# Mutating an antibody Fv against Sinobacterium caligoides thioredoxin

Target, thioredoxin from Sinobacterium caligoides: MQESLPAYQKDLAVILEHIDRRDSFVLNIVADWCTDCTERQAPLMAGFVERLNDESILTVQLLAQHEKNEYLSPEHCSFVAKLGGHGFPRTVAFINGIADSESYVEVVEEHTMKKLADKFIQKLRAN

Starting Fv, with VH and VL each numbered sequentially: VH: EVKLVESGGGLVKPGGSLKLSCAASGFTFSDYYMSWVRQTADKRLEWVASIDKDGDAYYSGSVKGRFTISRDIARNILYLQMSSLRSEDTAMYYCARRTLVNNVMNHWGQGTLVTVSS VL: DVVVTQTPLSLPVSLGDQASISCRSSEVNEDSDGNNYLEWYLQKPGQSPKLLIYKASTQFPGVPDRFSGSGSGTDFTLKISRVEAEDLGVYYCFDNRKYQGKFGGGTKLEIK

In silico complex, binder last:
């Protein structure tokens, strides 16, 4: 299973550690049943991650659900609820361990993914 | 895709001058801070100079007043004009691009060797 | 007038050992945002330096998990949990002051 996962996909524990250390990073939240995630956004993710990583912006992905309406754990459910709940794919910046108030749902086209990467670069650059 | 290629190194006598070039490609050159970093034979690294997106220059104390960093935006070339060269300026000179966030040096050229010797 | 002291200068190890490298800056490395802009680079023979760690503890993408950074203020540490042959080379810390900065003197990681 893990040998077939993208390098940017991480367990919740890893993401929580980044938050606890007050890291700044971009989090992408997906679900296996979500065709916008698996068919539309997934082919664009490597380029999106590479664009942000090249600017020293840590970019990671969390799988929230295998099946519709069924989180991987109660902890996944609680975490995703704090970030806006059900709505996949969702992408949000963390700034010094704190989730930005604005998140972006269903950004699944090449043009809008590129604009989203530029927007995150601007959000994190301002400091 | 980001590529940085230094050139212009060589042998020069003390008191002489030399101009280094760094050809850049694969990014919007005018948006980025860039730096020169040198490495002496004992493997010590020293930041030498930086130029920001607005063209403002910054220098280490060891080279201030003798070196000038500049750039040609239209040609995507970073320069280091070195004057009043001393033996302690002998080093491998690298150019590096600094990231827009956190200002880290994640892209370096291969280096060009400057030897200051009589 | 920042001085950056890196220890040890040479670190002989056996493959599989844990390695620890120290970097100390003479002035607090903390920006107004609370972050420590301390970086770690590895230079292998014949190559340019490669970024490993930035902001004291954040791994640059593609860097193996066995590399970790820690510390704050003036004292910083790079650890390698299990040294592999590809890790051999010279390690440098860099005290990043945005437009300027100072490298430590380097630590050569080598086989006993």
């Amino acid at each position: 299973m893990q040998e077939s996962l993208p390098a940017y996909q991480k367990d919740l524990a890893v993401i929580l550690e980044h938050i606890d250390r007050r890291d700044s990073f971009v989090l992408n939240i997906v679900a296996d049943w979500c065709t916008d995630c698996t068919e539309r956004q997934a082919p664009l993710m490597a380029g999106f991650v590479e664009r942000l990583n090249d600017e020293s912006i840590l970019t990671v992905q969390l799988l929230a659900q295998h099946e519709k309406n069924e989180y991987l754990s109660p902890e996944h459910c609680s975490f995703v609820a704090k970030l806006g709940g059900h709505g996949f794919p969702r992408t949000v910046a963390f700034i010094n361990g704190i989730a930005d108030s604005e998140s972006y749902v269903e950004v699944v086209e090449e043009h809008t993914m590129k604009k989203l990467a530029d927007k995150f670069i601007q959000k994190l650059r301002a400091n | 895709e980001v590529k940085l290629v230094e050139s212009g190194g060589g042998l020069v006598k003390p008191g002489g001058s030399l101009k280094l070039s760094c050809a850049a490609s694969g990014f919007t050159f005018s948006d980025y801070y860039m730096s020169w970093v040198r490495q002496t034979a004992d493997k010590r690294l020293e930041w030498v100079a930086s130029i920001d997106k607005d063209g403002d220059a910054y220098y280490s104390g060891s080279v201030k007043g003798r070196f000038t960093i500049s750039r040609d935006i239209a040609r995507n070339i970073l320069y280091l004009q070195m004057s009043s060269l001393r033996s302690e300026d002998t080093a491998m000179y690298y150019c590096a691009r600094r990231t827009l966030v956190n200002n880290v040096m994640n892209h370096w050229g291969q280096g060009t060797l400057v030897t200051v010797s009589s | 007038d920042v001085v950056v002291t890196q220890t040890p200068l040479s670190l002989p190890v056996s493959l599989g050992d844990q390695a620890s490298i120290s970097c100390r800056s003479s002035e607090v490395n903390e920006d107004s945002d609370g972050n420590n802009y301390l970086e770690w680079y590895l230079q292998k023979p014949g190559q340019s330096p490669k970024l490993l760690i930035y902001k004291a503890s954040t791994q640059f993408p593609g860097v193996p998990d066995r590399f970790s950074g820690s510390g704050s203020g003036t004292d910083f540490t790079l650890k390698i949990s299990r040294v592999e042959a590809e890790d051999l080379g010279v390690y440098y810390c860099f005290d990043n002051r945005k437009y300027q900065g100072k490298f430590g003197g380097g630590t050569k990681l080598e086989i006993k």

No experiment stands behind the structures or binding outcomes described here; all are computed predictions.

## Variant 1: VH H107R

VH H107, in CDR-H3, hydrogen-bonded to target D54. Given H107R, predicted binding stayed about level, and the starting design remained the incumbent.

The arginine formed a salt bridge with D54, while VH T99 lost its hydrogen bond to target S56. The gain and loss may have offset each other.

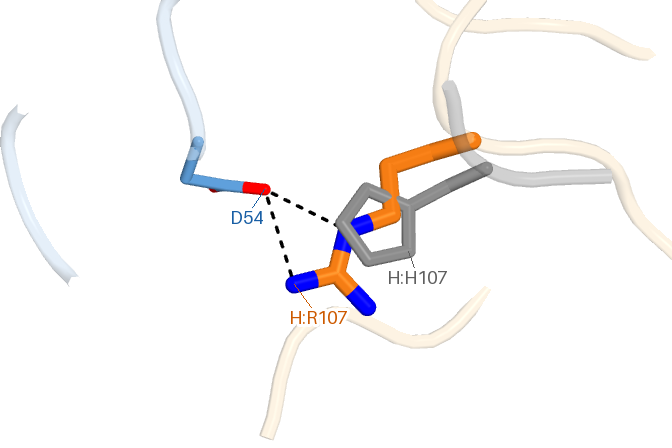
VH H107R beside target D54, with the old side chain gray, the new one orange and target residues blue. Here and below, any dashes link polar atoms that lie close in one sampled model; the text follows the consensus of the predictions, so the two can differ.

## Variant 2: VH Y32N and V101H

VH Y32, in CDR-H1, lay against target E55 and hydrogen-bonded to it. VH V101, in CDR-H3, touched target I57 and L124 and bonded through its backbone to S56. With Y32N and V101H applied, modelled binding was greatly reduced.

The variant could not be placed reliably on the target. A polar histidine may suit those hydrophobic neighbours poorly, but neither mutation was tested alone.

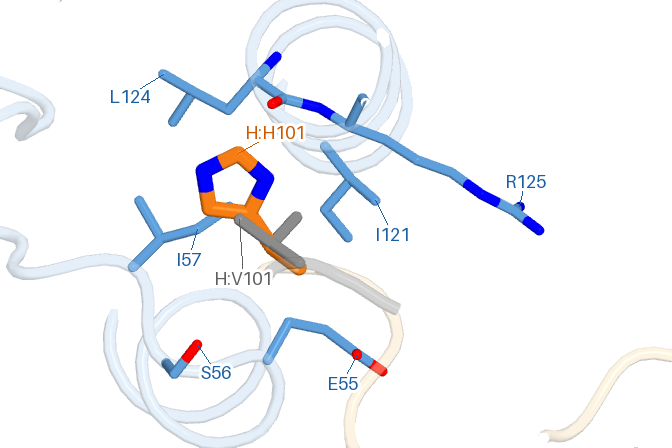
VH V101H, laid onto the earlier design's pose, near target S56, I57, I121 and L124.

## Variant 3: VH K53S, R97Q and L100K

VH K53, in CDR-H2, grazed target R125. In CDR-H3, VH R97 made a salt bridge with target D54, and VH L100 rested on target E55 and I121, its backbone bonded to E55. Following K53S, R97Q and L100K, the Fv was predicted to bind far less tightly.

No dependable binding geometry emerged. Removing the charge that paired with D54 was one plausible cause among the three changes.

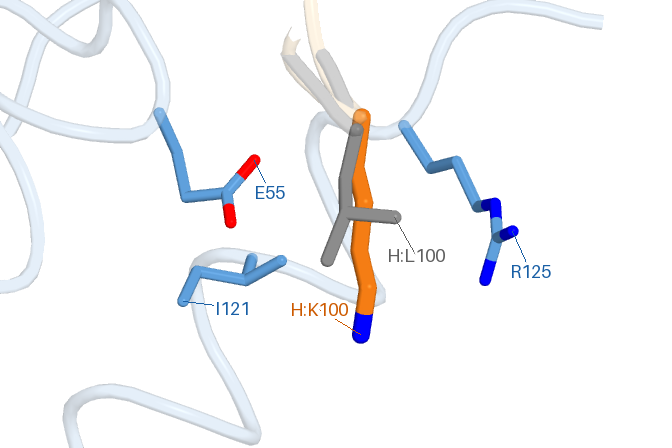
VH L100K with target E55, I121 and R125.

## Variant 4: VH L100Q and VL T58R

VH L100 sat against target E55 and I121, while VL T58, in CDR-L2, only brushed target D23. They became glutamine and arginine, respectively. The predicted outcome for binding was an improvement, and this variant became the incumbent.

VH Q100 kept the leucine's contacts and also hydrogen-bonded to target R125. VL R58 formed a salt bridge with D23, and the VL S57 backbone bonded to target R21, although some CDR-H3 contacts with target S56 were lost. The new charge pair probably helped, but this variant alone could not divide the credit.

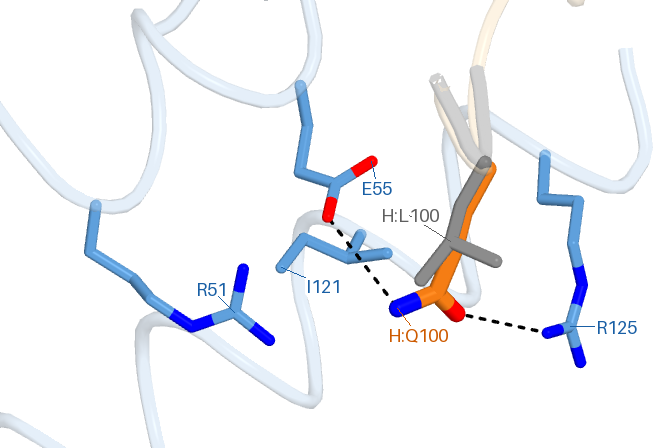
VH L100Q with target R51, E55, I121 and R125.

## Variant 5: VH V101G

In the incumbent, VH V101 nestled among target I57, I121, L124 and R125, with its backbone bonded to S56. Given V101G, computed binding dropped sharply.

The modelled complex was too uncertain to read. Glycine removes the branched nonpolar side chain and frees the backbone, so both lost packing and a looser CDR-H3 could have contributed.

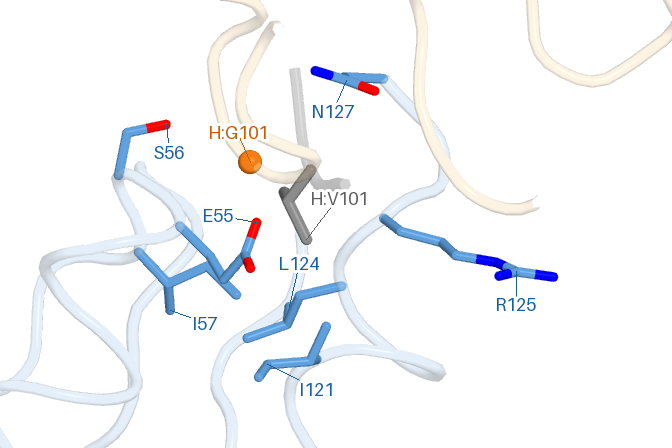
VH V101G with target S56, I57, I121, L124 and R125.

## Variant 6: VH T99F, V101Y and V104L

Within CDR-H3, VH T99 leaned on target E55, VH V101 covered the patch around target I57 and L124, and VH V104 skimmed target S56. With T99F, V101Y and V104L applied, expected binding was much reduced.

No convincing pose was found. All three side chains grew, which suggested crowding without showing which was responsible.

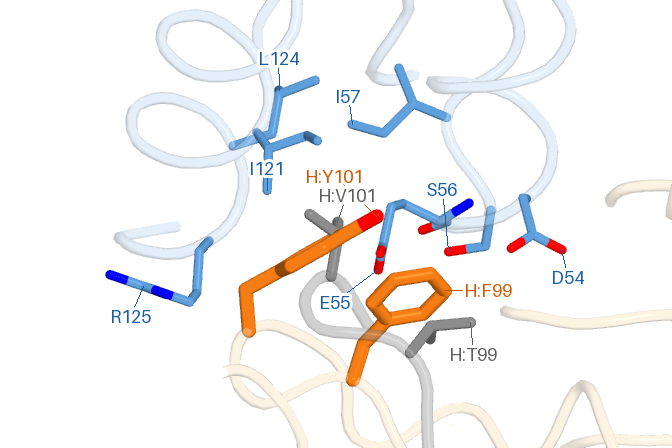
VH V101Y and T99F, laid onto the earlier design's pose, near target E55, S56, I57 and L124.

## Variant 7: VH N106Y

VH N106, in CDR-H3, hydrogen-bonded to both the backbone and side chain of target D54. Following N106Y, the Fv was expected to bind far less tightly than the incumbent.

The tyrosine merely rested against D54, which also lost its salt bridge to VH R97 and hydrogen bond to VH H107. Elsewhere, VH K53 approached the like-charged target R125. The rigid ring apparently disrupted a polar network that the small amide had supported.

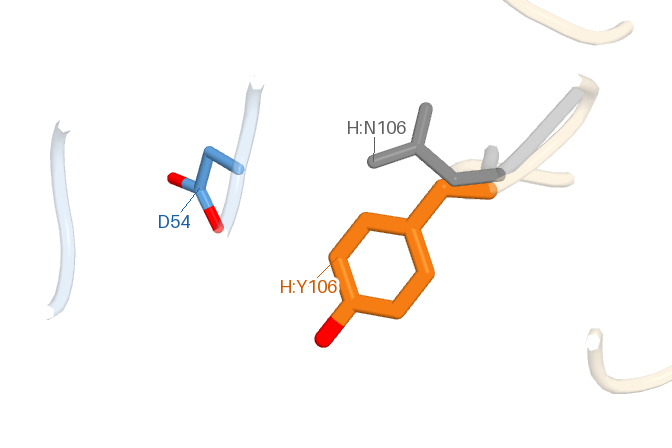
VH N106Y beside target D54.

## Variant 8: VH V104R and VL R58F

VH V104 scarcely reached target S56, whereas VL R58 held a salt bridge with target D23. The mutations V104R and R58F were made together. The computed outcome for binding was a steep decline.

VH R104 pressed against S56, which lost hydrogen bonds from VH V101 and N102. VL F58 touched target R21 and D23 but offered no charge. Either the disturbance at S56 or the missing salt bridge could have been costly.

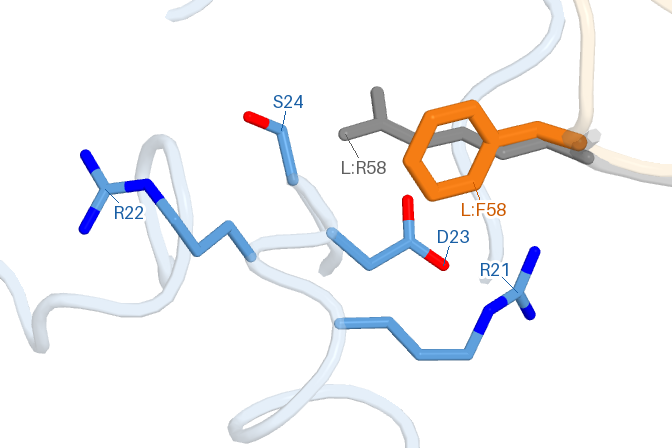
VL R58F with target R21, R22, D23 and S24.

## Variant 9: VH Y32R

VH Y32 met target E55 through packing and a hydrogen bond. Given Y32R, predicted binding rose, and the mutation joined VH L100Q and VL T58R in the incumbent.

The arginine formed a salt bridge with E55. VH R97 and N102 gained hydrogen bonds to the target backbone at D54 and S56, respectively, while VH V101 and VL Y54 lost their bonds to S56. A positive partner seemed to suit the E55 carboxylate better than a neutral hydroxyl did.

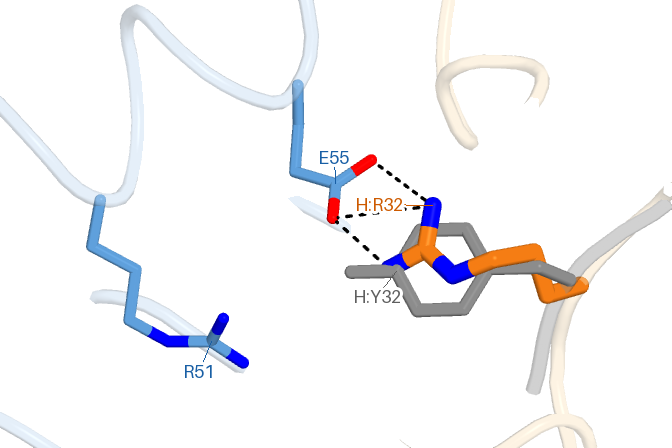
VH Y32R with target R51 and E55.

## Variant 10: VH N106Y in the VH R32 background

VH N106 still bonded to the backbone and side chain of target D54. With N106Y applied to the new incumbent, modelled binding was greatly reduced.

Packing again replaced those hydrogen bonds. VH R97 switched its salt bridge from target D54 to E55, and VH R32 lost its own bridge to E55. A large penalty in both backgrounds supported the idea that N106 helps organize the charged contacts around it.

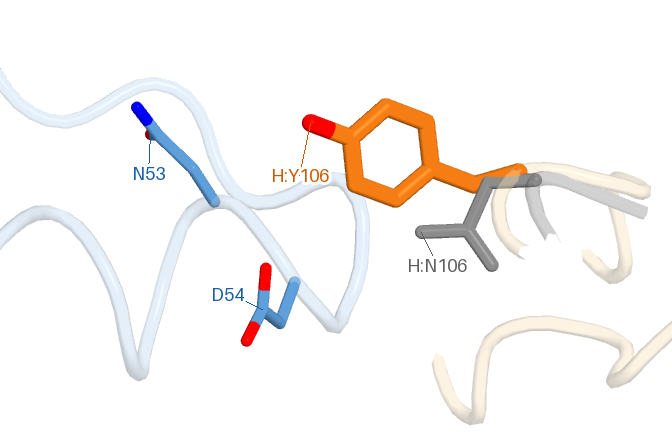
VH N106Y with target N53 and D54.

## Variant 11: VH T99Y and N102V

VH T99 lay against target E55 and S56, and VH N102, also in CDR-H3, hydrogen-bonded to the backbone and hydroxyl of S56. Following T99Y and N102V, the Fv was predicted to bind much less tightly.

Its position on the target was unresolved. Valine cannot make an amide's hydrogen bonds, and tyrosine may have been too large for the threonine site, but these effects could not be separated.

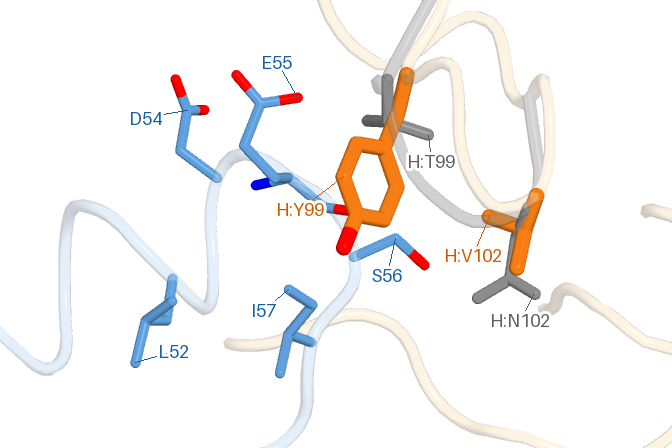
VH T99Y and N102V, laid onto the earlier design's pose, near target D54, E55, S56 and I57.

## Variant 12: VH Q100L, VH H107R and VL N35F

VH Q100 hydrogen-bonded to target E55 and R125 and touched I121. VH H107 bonded to target D54, and VL N35, in CDR-L1, had no stable target contact. They became leucine, arginine and phenylalanine, respectively. The predicted outcome for binding was an improvement, and all three mutations passed into the incumbent.

The restored VH L100 kept the backbone bond to E55 and packed against E55, I121 and R125. VH R107 formed a salt bridge with D54, while VL F35 only grazed target N96. Nonpolar packing and the added charge pair may both have helped, though H107R alone had made little difference in the starting design.

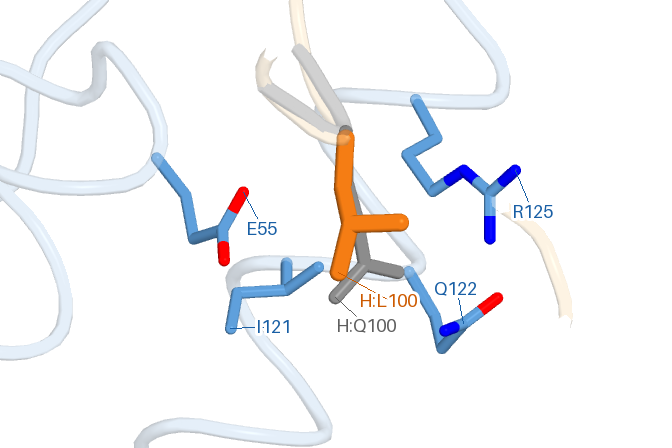
VH Q100L with target E55, I121, Q122 and R125.

## Variant 13: VH R32Y

VH R32 was paired by charge with target E55. Given the reversion R32Y, computed binding dropped, so arginine stayed.

Tyrosine recovered its hydrogen bond and packing with E55, and VH V101 and VL Y54 regained bonds to target S56. However, the salt bridge disappeared, as did a bond from the VH D31 backbone to target R125. This mirrored variant 9 and again pointed to the value of a positive charge at VH 32.

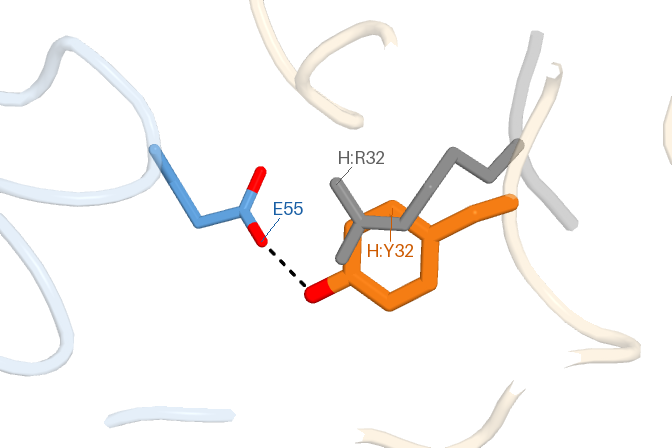
VH R32Y beside target E55.

## Variant 14: VL F35Q

VL F35 made only glancing contact with target N96. With F35Q applied, predicted binding was roughly maintained, and the incumbent kept its phenylalanine.

Glutamine found no lasting partner on the target. Similar results for an aromatic ring and an amide suggested that this peripheral position contributed little.

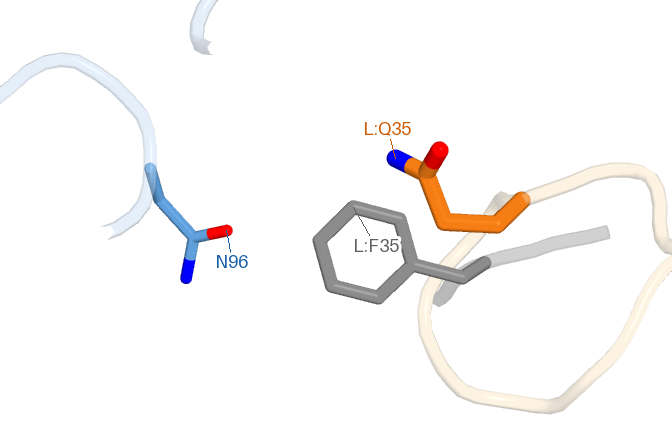
VL F35Q beside target N96.

## Variant 15: VH N106R and VL R58T

VH N106 hydrogen-bonded to target D54, while VL R58 bridged to target D23 and bonded to the backbone of target R21. Following N106R and R58T, the Fv was expected to bind less tightly.

VH R106 replaced the amide's hydrogen bonds with a salt bridge to D54, and VL T58 hardly reached R21 or D23. The new charge pair apparently did not make up for what was lost, although the effect of N106R alone remained unknown.

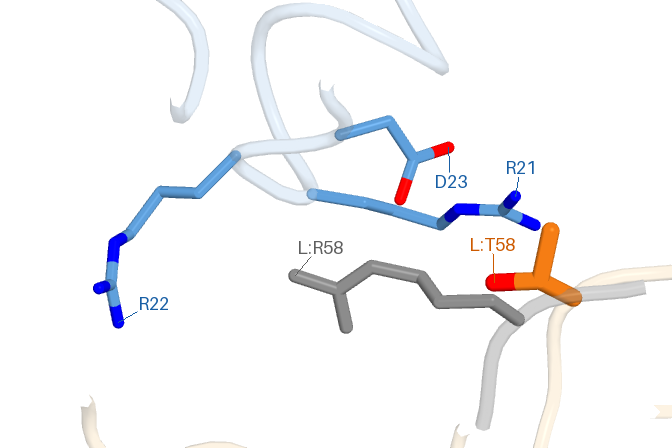
VL R58T with target R21, R22 and D23.

## Variant 16: VH R32Y and VL R58T

VH R32 and VL R58 formed salt bridges with target E55 and D23, respectively. Both were returned to their starting residues. The modelled outcome for binding was a large decline.

VH Y32 hydrogen-bonded to E55 and VL T58 just brushed D23, leaving neither bridge. The decline exceeded that from R32Y alone, which implied that VL R58 made its own contribution.

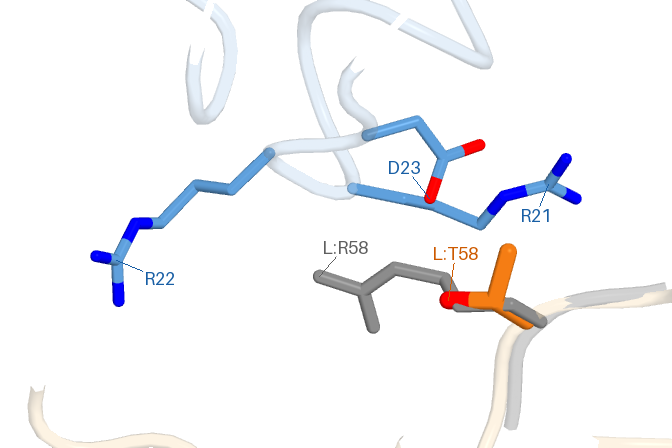
VL R58T beside target R21, R22 and D23.

## Variant 17: VH K53D, V101I and N102S

VH K53 lightly touched target R125. VH V101 sat against target I57, L124 and R125 and shared a main-chain hydrogen bond with E55, while VH N102 bonded to target S56. Given K53D, V101I and N102S, predicted binding dropped, and the incumbent stood.

VH D53 gained a salt bridge with R125. VH I101 kept the packing but lost the bond to E55, and VH S102 held S56 only through its own backbone. Small disruptions in CDR-H3 may have outweighed the new bridge, though no mutation was isolated.

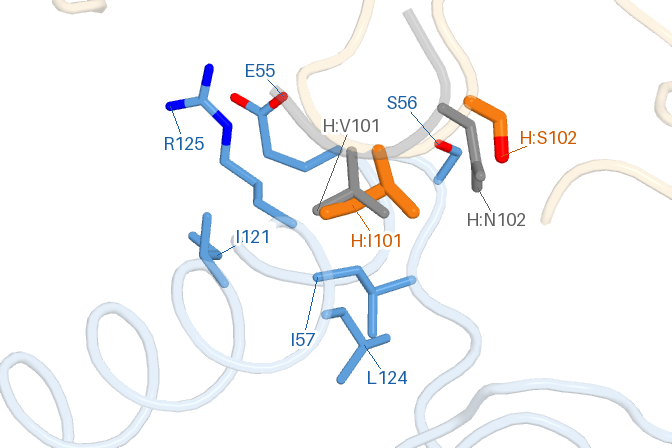
VH V101I and N102S with target E55, S56, I57, L124 and R125.

## Final design: VH Y32R, VH H107R, VL N35F and VL T58R

Variant 12 was the best overall. It was predicted to bind far better than the starting Fv, and its interface was modelled with confidence.

Final Fv: VH: EVKLVESGGGLVKPGGSLKLSCAASGFTFSDRYMSWVRQTADKRLEWVASIDKDGDAYYSGSVKGRFTISRDIARNILYLQMSSLRSEDTAMYYCARRTLVNNVMNRWGQGTLVTVSS VL: DVVVTQTPLSLPVSLGDQASISCRSSEVNEDSDGFNYLEWYLQKPGQSPKLLIYKASRQFPGVPDRFSGSGSGTDFTLKISRVEAEDLGVYYCFDNRKYQGKFGGGTKLEIK

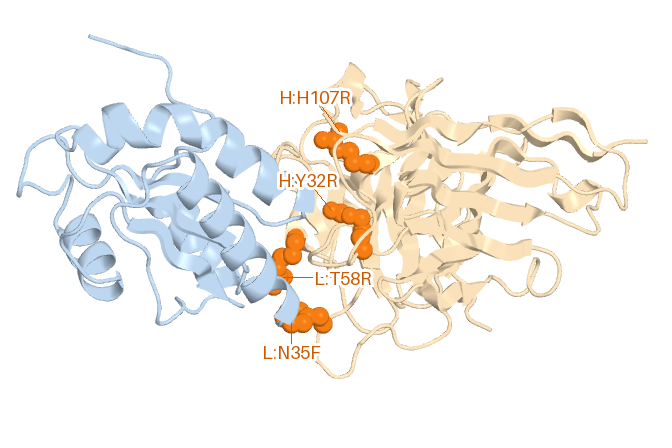
The whole final complex, with the target pale blue, the binder pale orange and side chains that differ from the start as orange spheres.

## What this target wants from a binder

The predictions favored long, positive side chains facing the target's acidic residues, most clearly VH R32 against E55 and VL R58 against D23. Target D54 was best served by VH R97 and R107 together with the small amide of VH N106. A new salt bridge was no guarantee of a gain, however, as VH H107R alone showed.

In the middle of CDR-H3, the predictions favored modest sizes: valine at VH 101 against target I57 and L124, and threonine at VH 99 and hydrogen-bonding asparagine at VH 102 beside target S56. The latter two were changed only in combinations, so those preferences were less certain. Both leucine and glutamine at VH 100 appeared in improved designs, lying against target E55 and I121, and VL 35 seemed permissive.

The predictions argued against glycine at VH 101, tyrosine at VH 106 and giving up the arginines at VH 32 or VL 58. Every combination that put an aromatic ring at VH 99 or 101 also fared much worse.